Redesigning a minibinder against an NtrC family response regulator

The target is a DNA-binding NtrC family response regulator from Sphingobacteriaceae, or possibly one domain of it.

Target sequence: MNAAFDKKIFIVDDDPFLTAMLEQILMEIGFTNLDLFADGKSCIQNIHQKPEIIFLDYQMEEMNGLDVLKKIKENSPETAVIFTTALEDLSIAMQSITHGSCDFLLKKNISRKEVESILSEILN

Starting binder, 64 residues: MTVEQKKKMYRAAARVALRFLRDNPTPEFADLALRLFDEMGGANFPEERRDFVEGIEEILRENA

This is the structural model for those sequences.
């Protein structure tokens, strides 16, 4: 039994197909403690729950993902943040890491294999 | 940030860059990725930089 599967994970994206896909992948891997948010504001309103991991859409209409990341780290510095995006820009991807994200994932590359690989790096 | 936290950060930056490189495995793209790594401060972390360079070389070799 892997205690990591009880870790609280937030999925933040205004695309309900993306959030459903990630939720399904995480459930298939074995995670049970998942919360979905359609925007950065609702995510920040719930940051007091101290999620261990957040999958965060880089590009949301109301708030820039980097602004949301900054607020997450101010309120829960232990939370591992993984950006997701449709934008294929190396400079943006690497810059997100220096602003405090743990990893960066292209939406076209989302798969069980990729998610497992990222989680193994974060969870050891 | 502690030294250990920075090392983890540069390992993550390298991992992201290597994923992009696997999608476009050219020496030109590898040079860009390494330059960005160094400009972000990775040049001050020689072990992490060496591992990144080794990963770059492996990808380029596999796609030569």
């Amino acid at each position: 039994m892997n205690a990591a599967f009880d870790k609280k994970i937030f999925i933040v994206d205004d695309d309900p197909f993306l959030t459903a896909m990630l939720e399904q992948i995480l459930m298939e891997i074995g995670f049970t403690n998942l919360d979905l948010f359609a925007d950065g504001k609702s995510c920040i309103q719930n940051i007091h729950q101290k999620p261990e991991i957040i999958f965060l859409d880089y590009q949301m209409e109301e708030m820039n993902g980097l602004d949301v990341l900054k607020k997450i780290k101010e309120n829960s510095p232990e939370t591992a943040v993984i950006f997701t995006t449709a934008l294929e820009d190396l400079s943006i991807a690497m810059q997100s890491i220096t602003h405090g994200s743990c990893d960066f994932l292209l939406k076209k590359n989302i798969s069980r294999k990729e998610v497992e690989s990222i989680l193994s790096e974060i969870l050891n | 940030m502690t030294v250990e936290q920075k090392k983890k950060m540069y390992r993550a930056a390298a991992r992201v860059a290597l994923r992009f490189l696997r999608d476009n495995p050219t020496p030109e793209f590898a040079d860009l990725a390494l330059r960005l790594f160094d400009e972000m401060g990775g040049a001050n972390f020689p072990e992490e930089r060496r591992d990144f360079v080794e990963g770059i070389e492996e990808i380029l070799r596999e796609n030569a």

The site combines a largely nonpolar helical face (Leu90, Ala93, Met94, Ile97 and Thr98) with a strand running from Asp103 to Leu106, bordered by polar residues including Lys108, Asn109, Glu114 and Glu121. The binder meets it with its first two helices. All structures and binding changes here are computed, not measured in the laboratory. Each round makes replacements in the best design so far, called the reference, and is compared with it.

Round 1. Binder valine 16, which rests against the target's Ala93, Ile97 and Phe104, is changed to phenylalanine. The predicted effect on binding is a decrease, and the reference stands. The complex cannot be modelled with confidence, so the new contacts are unknown. An aromatic ring may be too large for the space that valine fills.

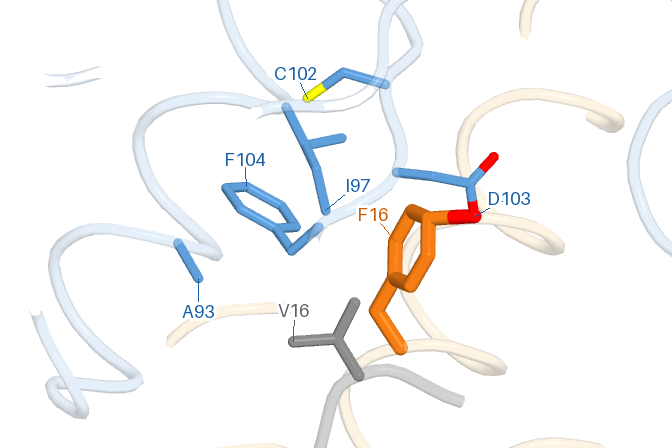
Valine 16 to phenylalanine near Ala93, Ile97 and Phe104, with the old side chain gray, the new one orange and target residues blue. Dashes in these pictures mark polar contacts in a single prediction; a bond that most other predictions lack is treated as absent in the text.

Round 2. Phenylalanine 29, in the binder's second helix, lies against the target's Leu90 and is changed to tyrosine. Swap in tyrosine and the design ends up a stronger predicted binder, becoming the reference. The ring still meets Leu90 and finds no new partner, so the contacts do not explain the gain. The added hydroxyl may suit a partly exposed position.

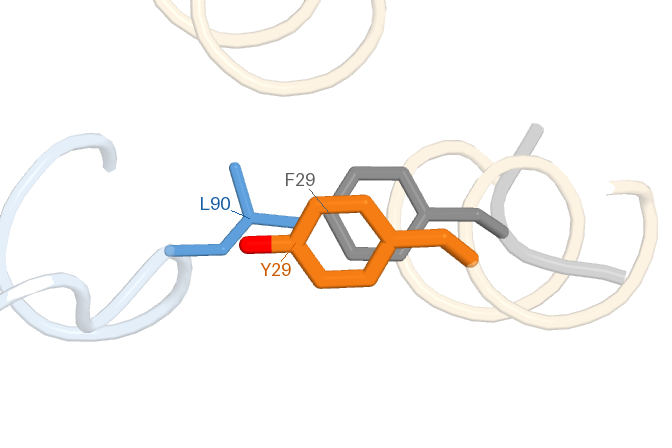
Phenylalanine 29 to tyrosine beside target Leu90.

Round 3. Two binder replacements come together: alanine 17 to glycine and tyrosine 29 to phenylalanine. The alanine touches target Met94, and the tyrosine Leu90. Modelling suggests that the binder loses affinity, and neither is kept. Gly17 only grazes Leu90 and Met94, Phe29 stays on Leu90, and binder Arg15 loses its hydrogen bond to the backbone of target Cys102. Glycine tends to loosen a helix, but undoing round 2 could itself account for the decline.

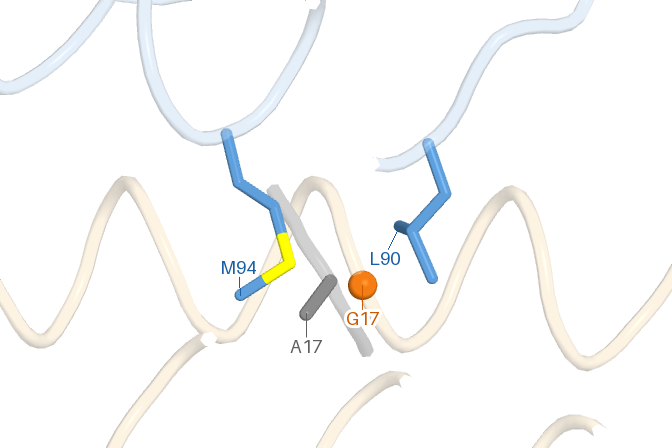
Alanine 17 to glycine near target Leu90 and Met94.

Round 4. The binder's replacements are aspartate 23 to asparagine and alanine 64 to glutamine. Asp23, in the first helix, hydrogen-bonds to target Asn109, while the terminal Ala64 has no lasting target contact. The sequence containing both is predicted to bind more tightly and becomes the reference. Asn23 keeps the hydrogen bond and adds packing against Lys108, and binder Val16 now touches target Asp103. Gln64 remains off the interface, which makes the neutral amide at 23 the likelier cause, although this round cannot separate the two.

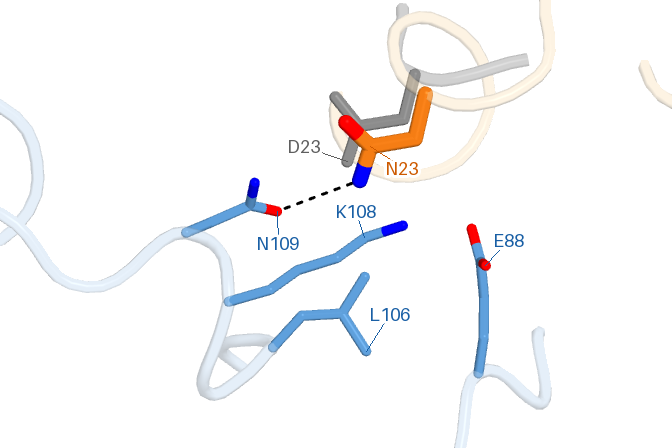
Aspartate 23 to asparagine among target Glu88, Leu106, Lys108 and Asn109.

Round 5. The binder takes asparagine 23 to histidine and alanine 33 to leucine. Asn23 engages target Lys108 and Asn109, while Ala33, in the second helix, just brushes Leu90 and Met94. According to the model, the pair lowers affinity sharply, and it is dropped. No reliable arrangement of the complex emerges. Histidine may not reproduce the amide's hydrogen bond, or leucine may crowd a space sized for alanine.

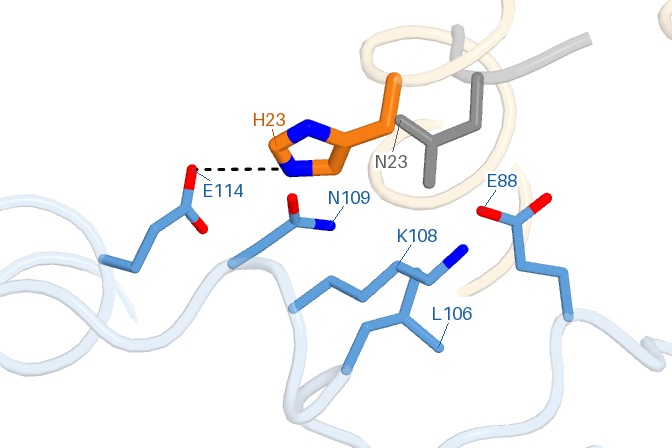
Asparagine 23 to histidine near target Lys108, Asn109 and Glu114.

Round 6. Binder leucine 32, another second-helix neighbour of target Leu90, is changed to tyrosine. The computed binding is about the same, so the reference keeps its leucine. Tyr32 also leans on Leu90. Elsewhere, binder Phe37 reaches target Met94 while Val16 loses Ala93, and these shifts may offset each other.

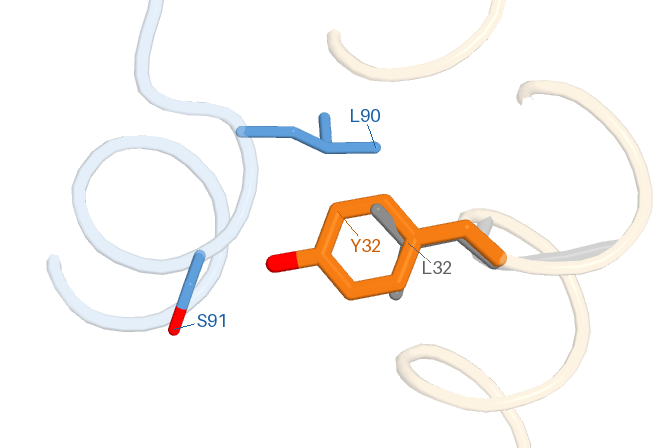
Leucine 32 to tyrosine beside target Leu90 and Ser91.

Round 7. Binder tyrosine 29, resting on target Leu90, is changed to leucine. With leucine swapped in, the design ends up a weaker predicted binder, and tyrosine stays. Leu29 still touches Leu90, and binder Arg19 even gains a contact with target Ile118. Since phenylalanine also trails tyrosine, a greasy side chain alone seems insufficient here, and the ring with its polar tip may be the better fit.

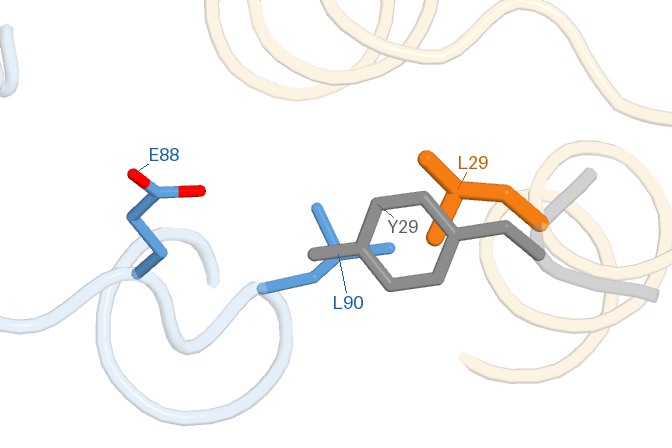
Tyrosine 29 to leucine near target Glu88 and Leu90.

Round 8. Arginine 15, in the binder's first helix, is changed to tyrosine. The arginine forms salt bridges with target Asp103 and Glu121, packs against the latter, and hydrogen-bonds to the Cys102 backbone. Modelling suggests a large loss of affinity, and the replacement is discarded. Tyr15 makes only glancing contact with Glu121, and binder Val16 loses Asp103. The likely reason is that a neutral ring cannot pair with two carboxylates as arginine's positively charged guanidinium group does.

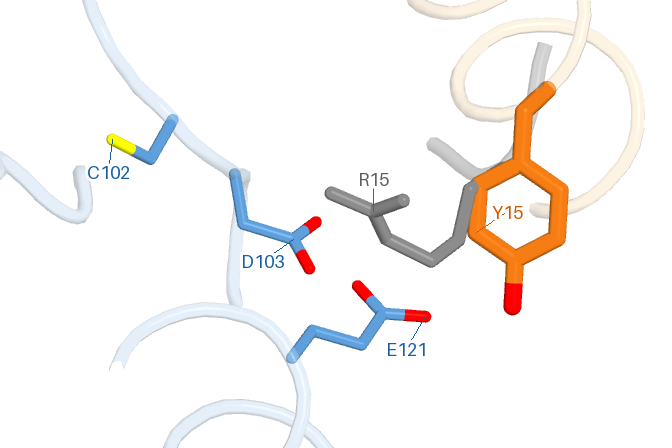
Arginine 15 to tyrosine near target Cys102, Asp103 and Glu121.

Round 9. Two first-helix replacements are made in the binder: methionine 9 to phenylalanine and asparagine 23 to leucine. Met9 lies on target Ile97 and Thr98, and Asn23 meets Lys108 and Asn109. The sequence containing them is predicted to bind far more loosely and is set aside. Its placement on the target is uncertain. Leucine's side chain cannot hydrogen-bond to Asn109, and phenylalanine is less adaptable than methionine, so either or both may be responsible.

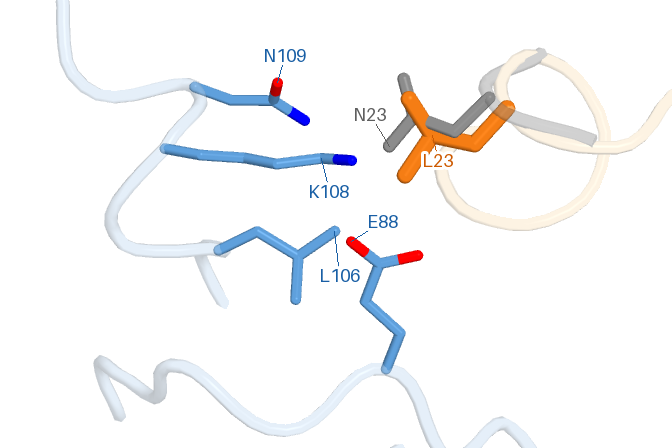
Asparagine 23 to leucine near target Leu106, Lys108 and Asn109.

Round 10. The binder takes arginine 15 to tryptophan and phenylalanine 20 to alanine. Arg15 binds target Cys102, Asp103 and Glu121, while Phe20, further along the same helix, nestles among Glu88, Asp89, Leu90, Ala93, Phe104 and Leu106. According to the model, the pair lowers affinity greatly, and the reference holds. No trustworthy complex is obtained. Losing the charge probably hurts, as in round 8, and alanine would leave the ring's pocket mostly empty, but their shares are unknown.

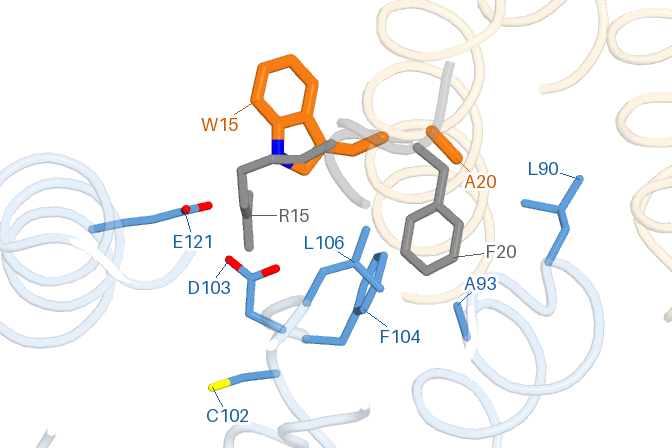
Arginine 15 to tryptophan and phenylalanine 20 to alanine, with target Leu90, Asp103, Phe104, Leu106 and Glu121.

Round 11. Binder valine 16, touching target Ala93, Ile97, Asp103 and Phe104, is changed to isoleucine. The predicted result is a decrease in binding, so valine remains. Ile16 has the same partners, but binder Met40 loses target Thr98. Together with round 1, this suggests a snug space in which even one extra carbon can nudge the binder out of position.

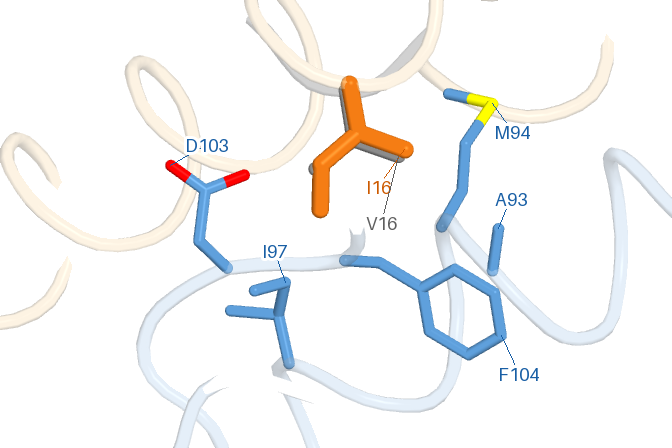
Valine 16 to isoleucine among target Ala93, Ile97, Asp103 and Phe104.

Round 12. Alanine 14, a residue of the binder's first helix with no persistent target contact, is changed to arginine. Swap in arginine and the design ends up a stronger predicted binder, taking over as the reference. Arg14 makes no steady contact either. Binder Ala13 gains target Met94 and Arg19 gains Leu105, while Val16 loses Ala93 and Leu32 loses Leu90. The effect appears indirect, perhaps a small resettling of the helices or a general attraction to the acidic target.

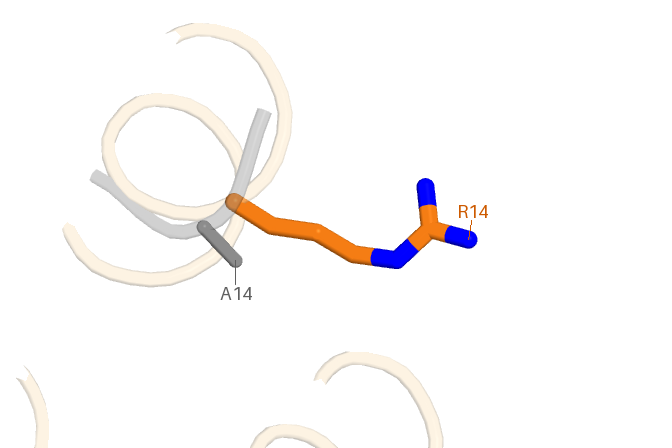
Alanine 14 to arginine, with no target residue close enough to be drawn.

Round 13. The binder's replacements are phenylalanine 20 to leucine and leucine 36 to methionine. Phe20 fills the pocket between the target's Glu88–Ala93 stretch and Phe104 and Leu106, while Leu36, in the second helix, covers Leu90, Ser91 and Met94. Modelling suggests that the binder loses much affinity, and neither is kept. Met36 retains leucine's partners, but Leu20 no longer reaches Asp89, Ala93 or Phe104. Binder Asn23 loses its bond to Asn109 and Arg19 loses Leu105, although Val16 regains Ala93 and both Leu32 and Ala33 settle on Leu90. An underfilled pocket is the likelier cause, but it is not tested alone.

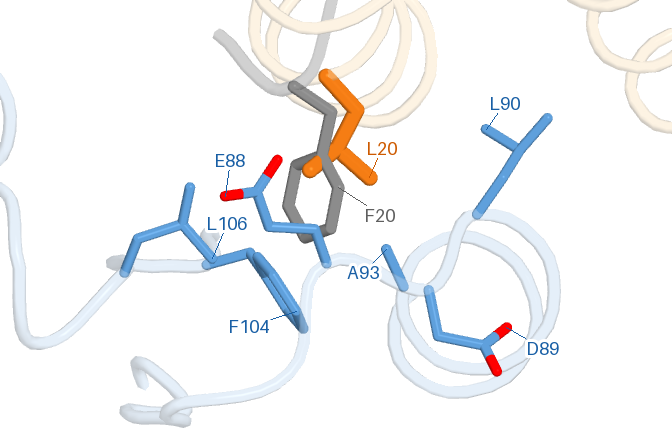
Phenylalanine 20 to leucine among target Asp89, Leu90, Ala93, Phe104 and Leu106.

Round 14. Binder asparagine 23, which packs against target Lys108 and hydrogen-bonds to Asn109, is changed to aspartate. The sequence containing aspartate is predicted to bind more loosely, so asparagine stays. Asp23 forms a salt bridge with Lys108 but lacks the bond to Asn109, and binder Arg19 loses target Leu105. An exposed ion pair apparently does not make up for the amide, which supports crediting asparagine in round 4.

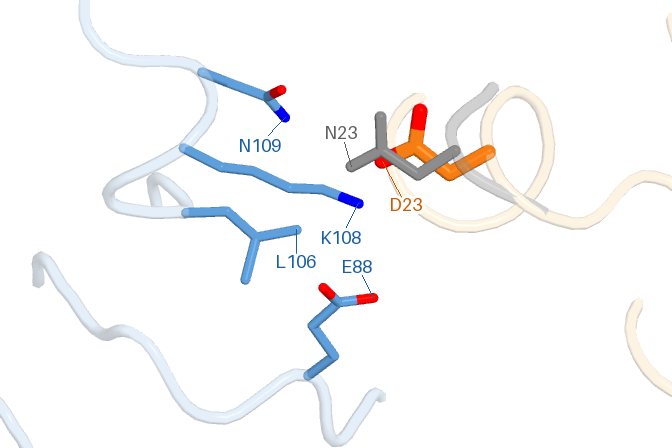
Asparagine 23 to aspartate near target Lys108 and Asn109.

Round 15. The binder takes methionine 9 to lysine and leucine 36 to asparagine. Met9 now touches only target Ile97, and Leu36 touches Leu90, Ser91 and Met94. According to the model, the pair probably lowers affinity, and the reference is unchanged. Lys9 still meets Ile97, while Asn36 keeps Ser91 and Met94, hydrogen-bonding to the serine, but gives up Leu90. Binder Ala13 loses Met94, though Val16 gains Ala93 and Ala33 gains Leu90. Both replacements put polar groups against a nonpolar face, a plausible cost that cannot be divided between them.

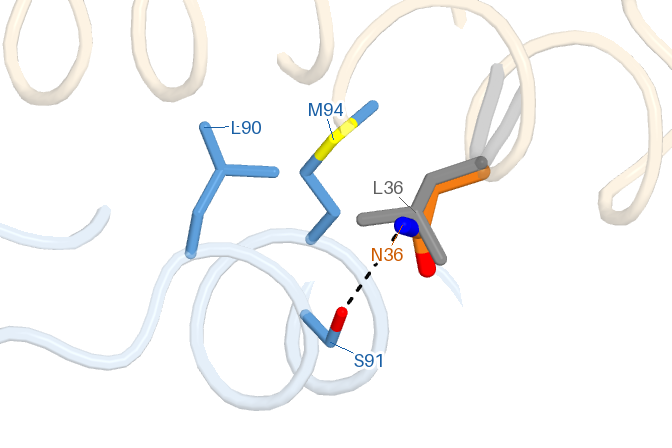
Leucine 36 to asparagine beside target Leu90, Ser91 and Met94.

Round 16. The binder's replacements are leucine 32 to tyrosine and, in the third helix, aspartate 51 to arginine. Neither old residue holds a steady target contact in this reference. The computed change in binding is an increase, and both are carried forward. Tyr32 restores contact with target Leu90 and binder Phe37 reaches Met94, while Arg51 stays off the interface. Tyrosine alone made little difference in round 6, so the gain may come from the charge reversal, from tyrosine in its new setting, or from both.

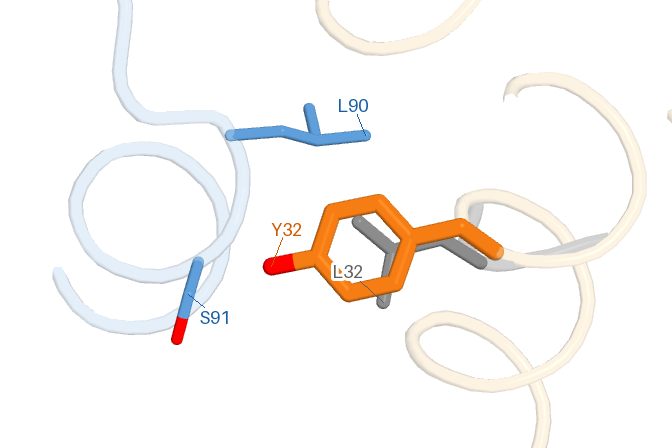
Leucine 32 to tyrosine near target Leu90 and Ser91.

The design from round 16 is the best overall. It has a confidently modelled interface and is predicted to bind far better than the start, from which it differs by Arg14, Asn23, Tyr29, Tyr32, Arg51 and Gln64.

Final binder: MTVEQKKKMYRAARRVALRFLRNNPTPEYADYALRLFDEMGGANFPEERRRFVEGIEEILRENQ

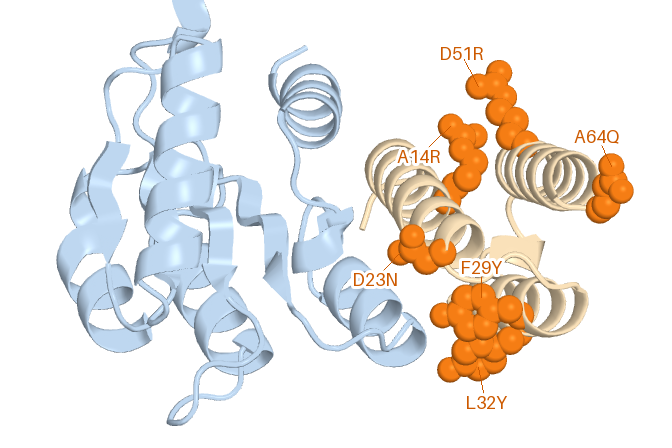
The final complex, with the target pale blue, the binder pale orange and the side chains that differ from the start shown as orange spheres.

Against this target, the predictions favor a first helix that combines charge pairing with close packing. Binder Arg15 pairs with target Asp103 and Glu121, and Arg19, never varied, pairs with Asp103 and Glu114. Position 16 suits a small valine against Ile97 and Phe104, position 20 appears to need a full aromatic ring between Leu90 and Leu106, and position 23 prefers a neutral amide beside Lys108 and Asn109.

On the target's helical face, the favored design has tyrosines at binder positions 29 and 32 over Leu90, with nonpolar Met9, Leu36, Phe37 and Met40 covering the stretch from there to Thr98. Added positive charge away from the interface may help, though only Arg14 is tested alone. The predictions argue against enlarging position 16, putting an aromatic ring at 15, returning aspartate to 23, or exchanging Tyr29 for phenylalanine or leucine. On the weaker evidence of paired replacements, they also discourage shrinking position 20 and making positions 9 and 36 polar.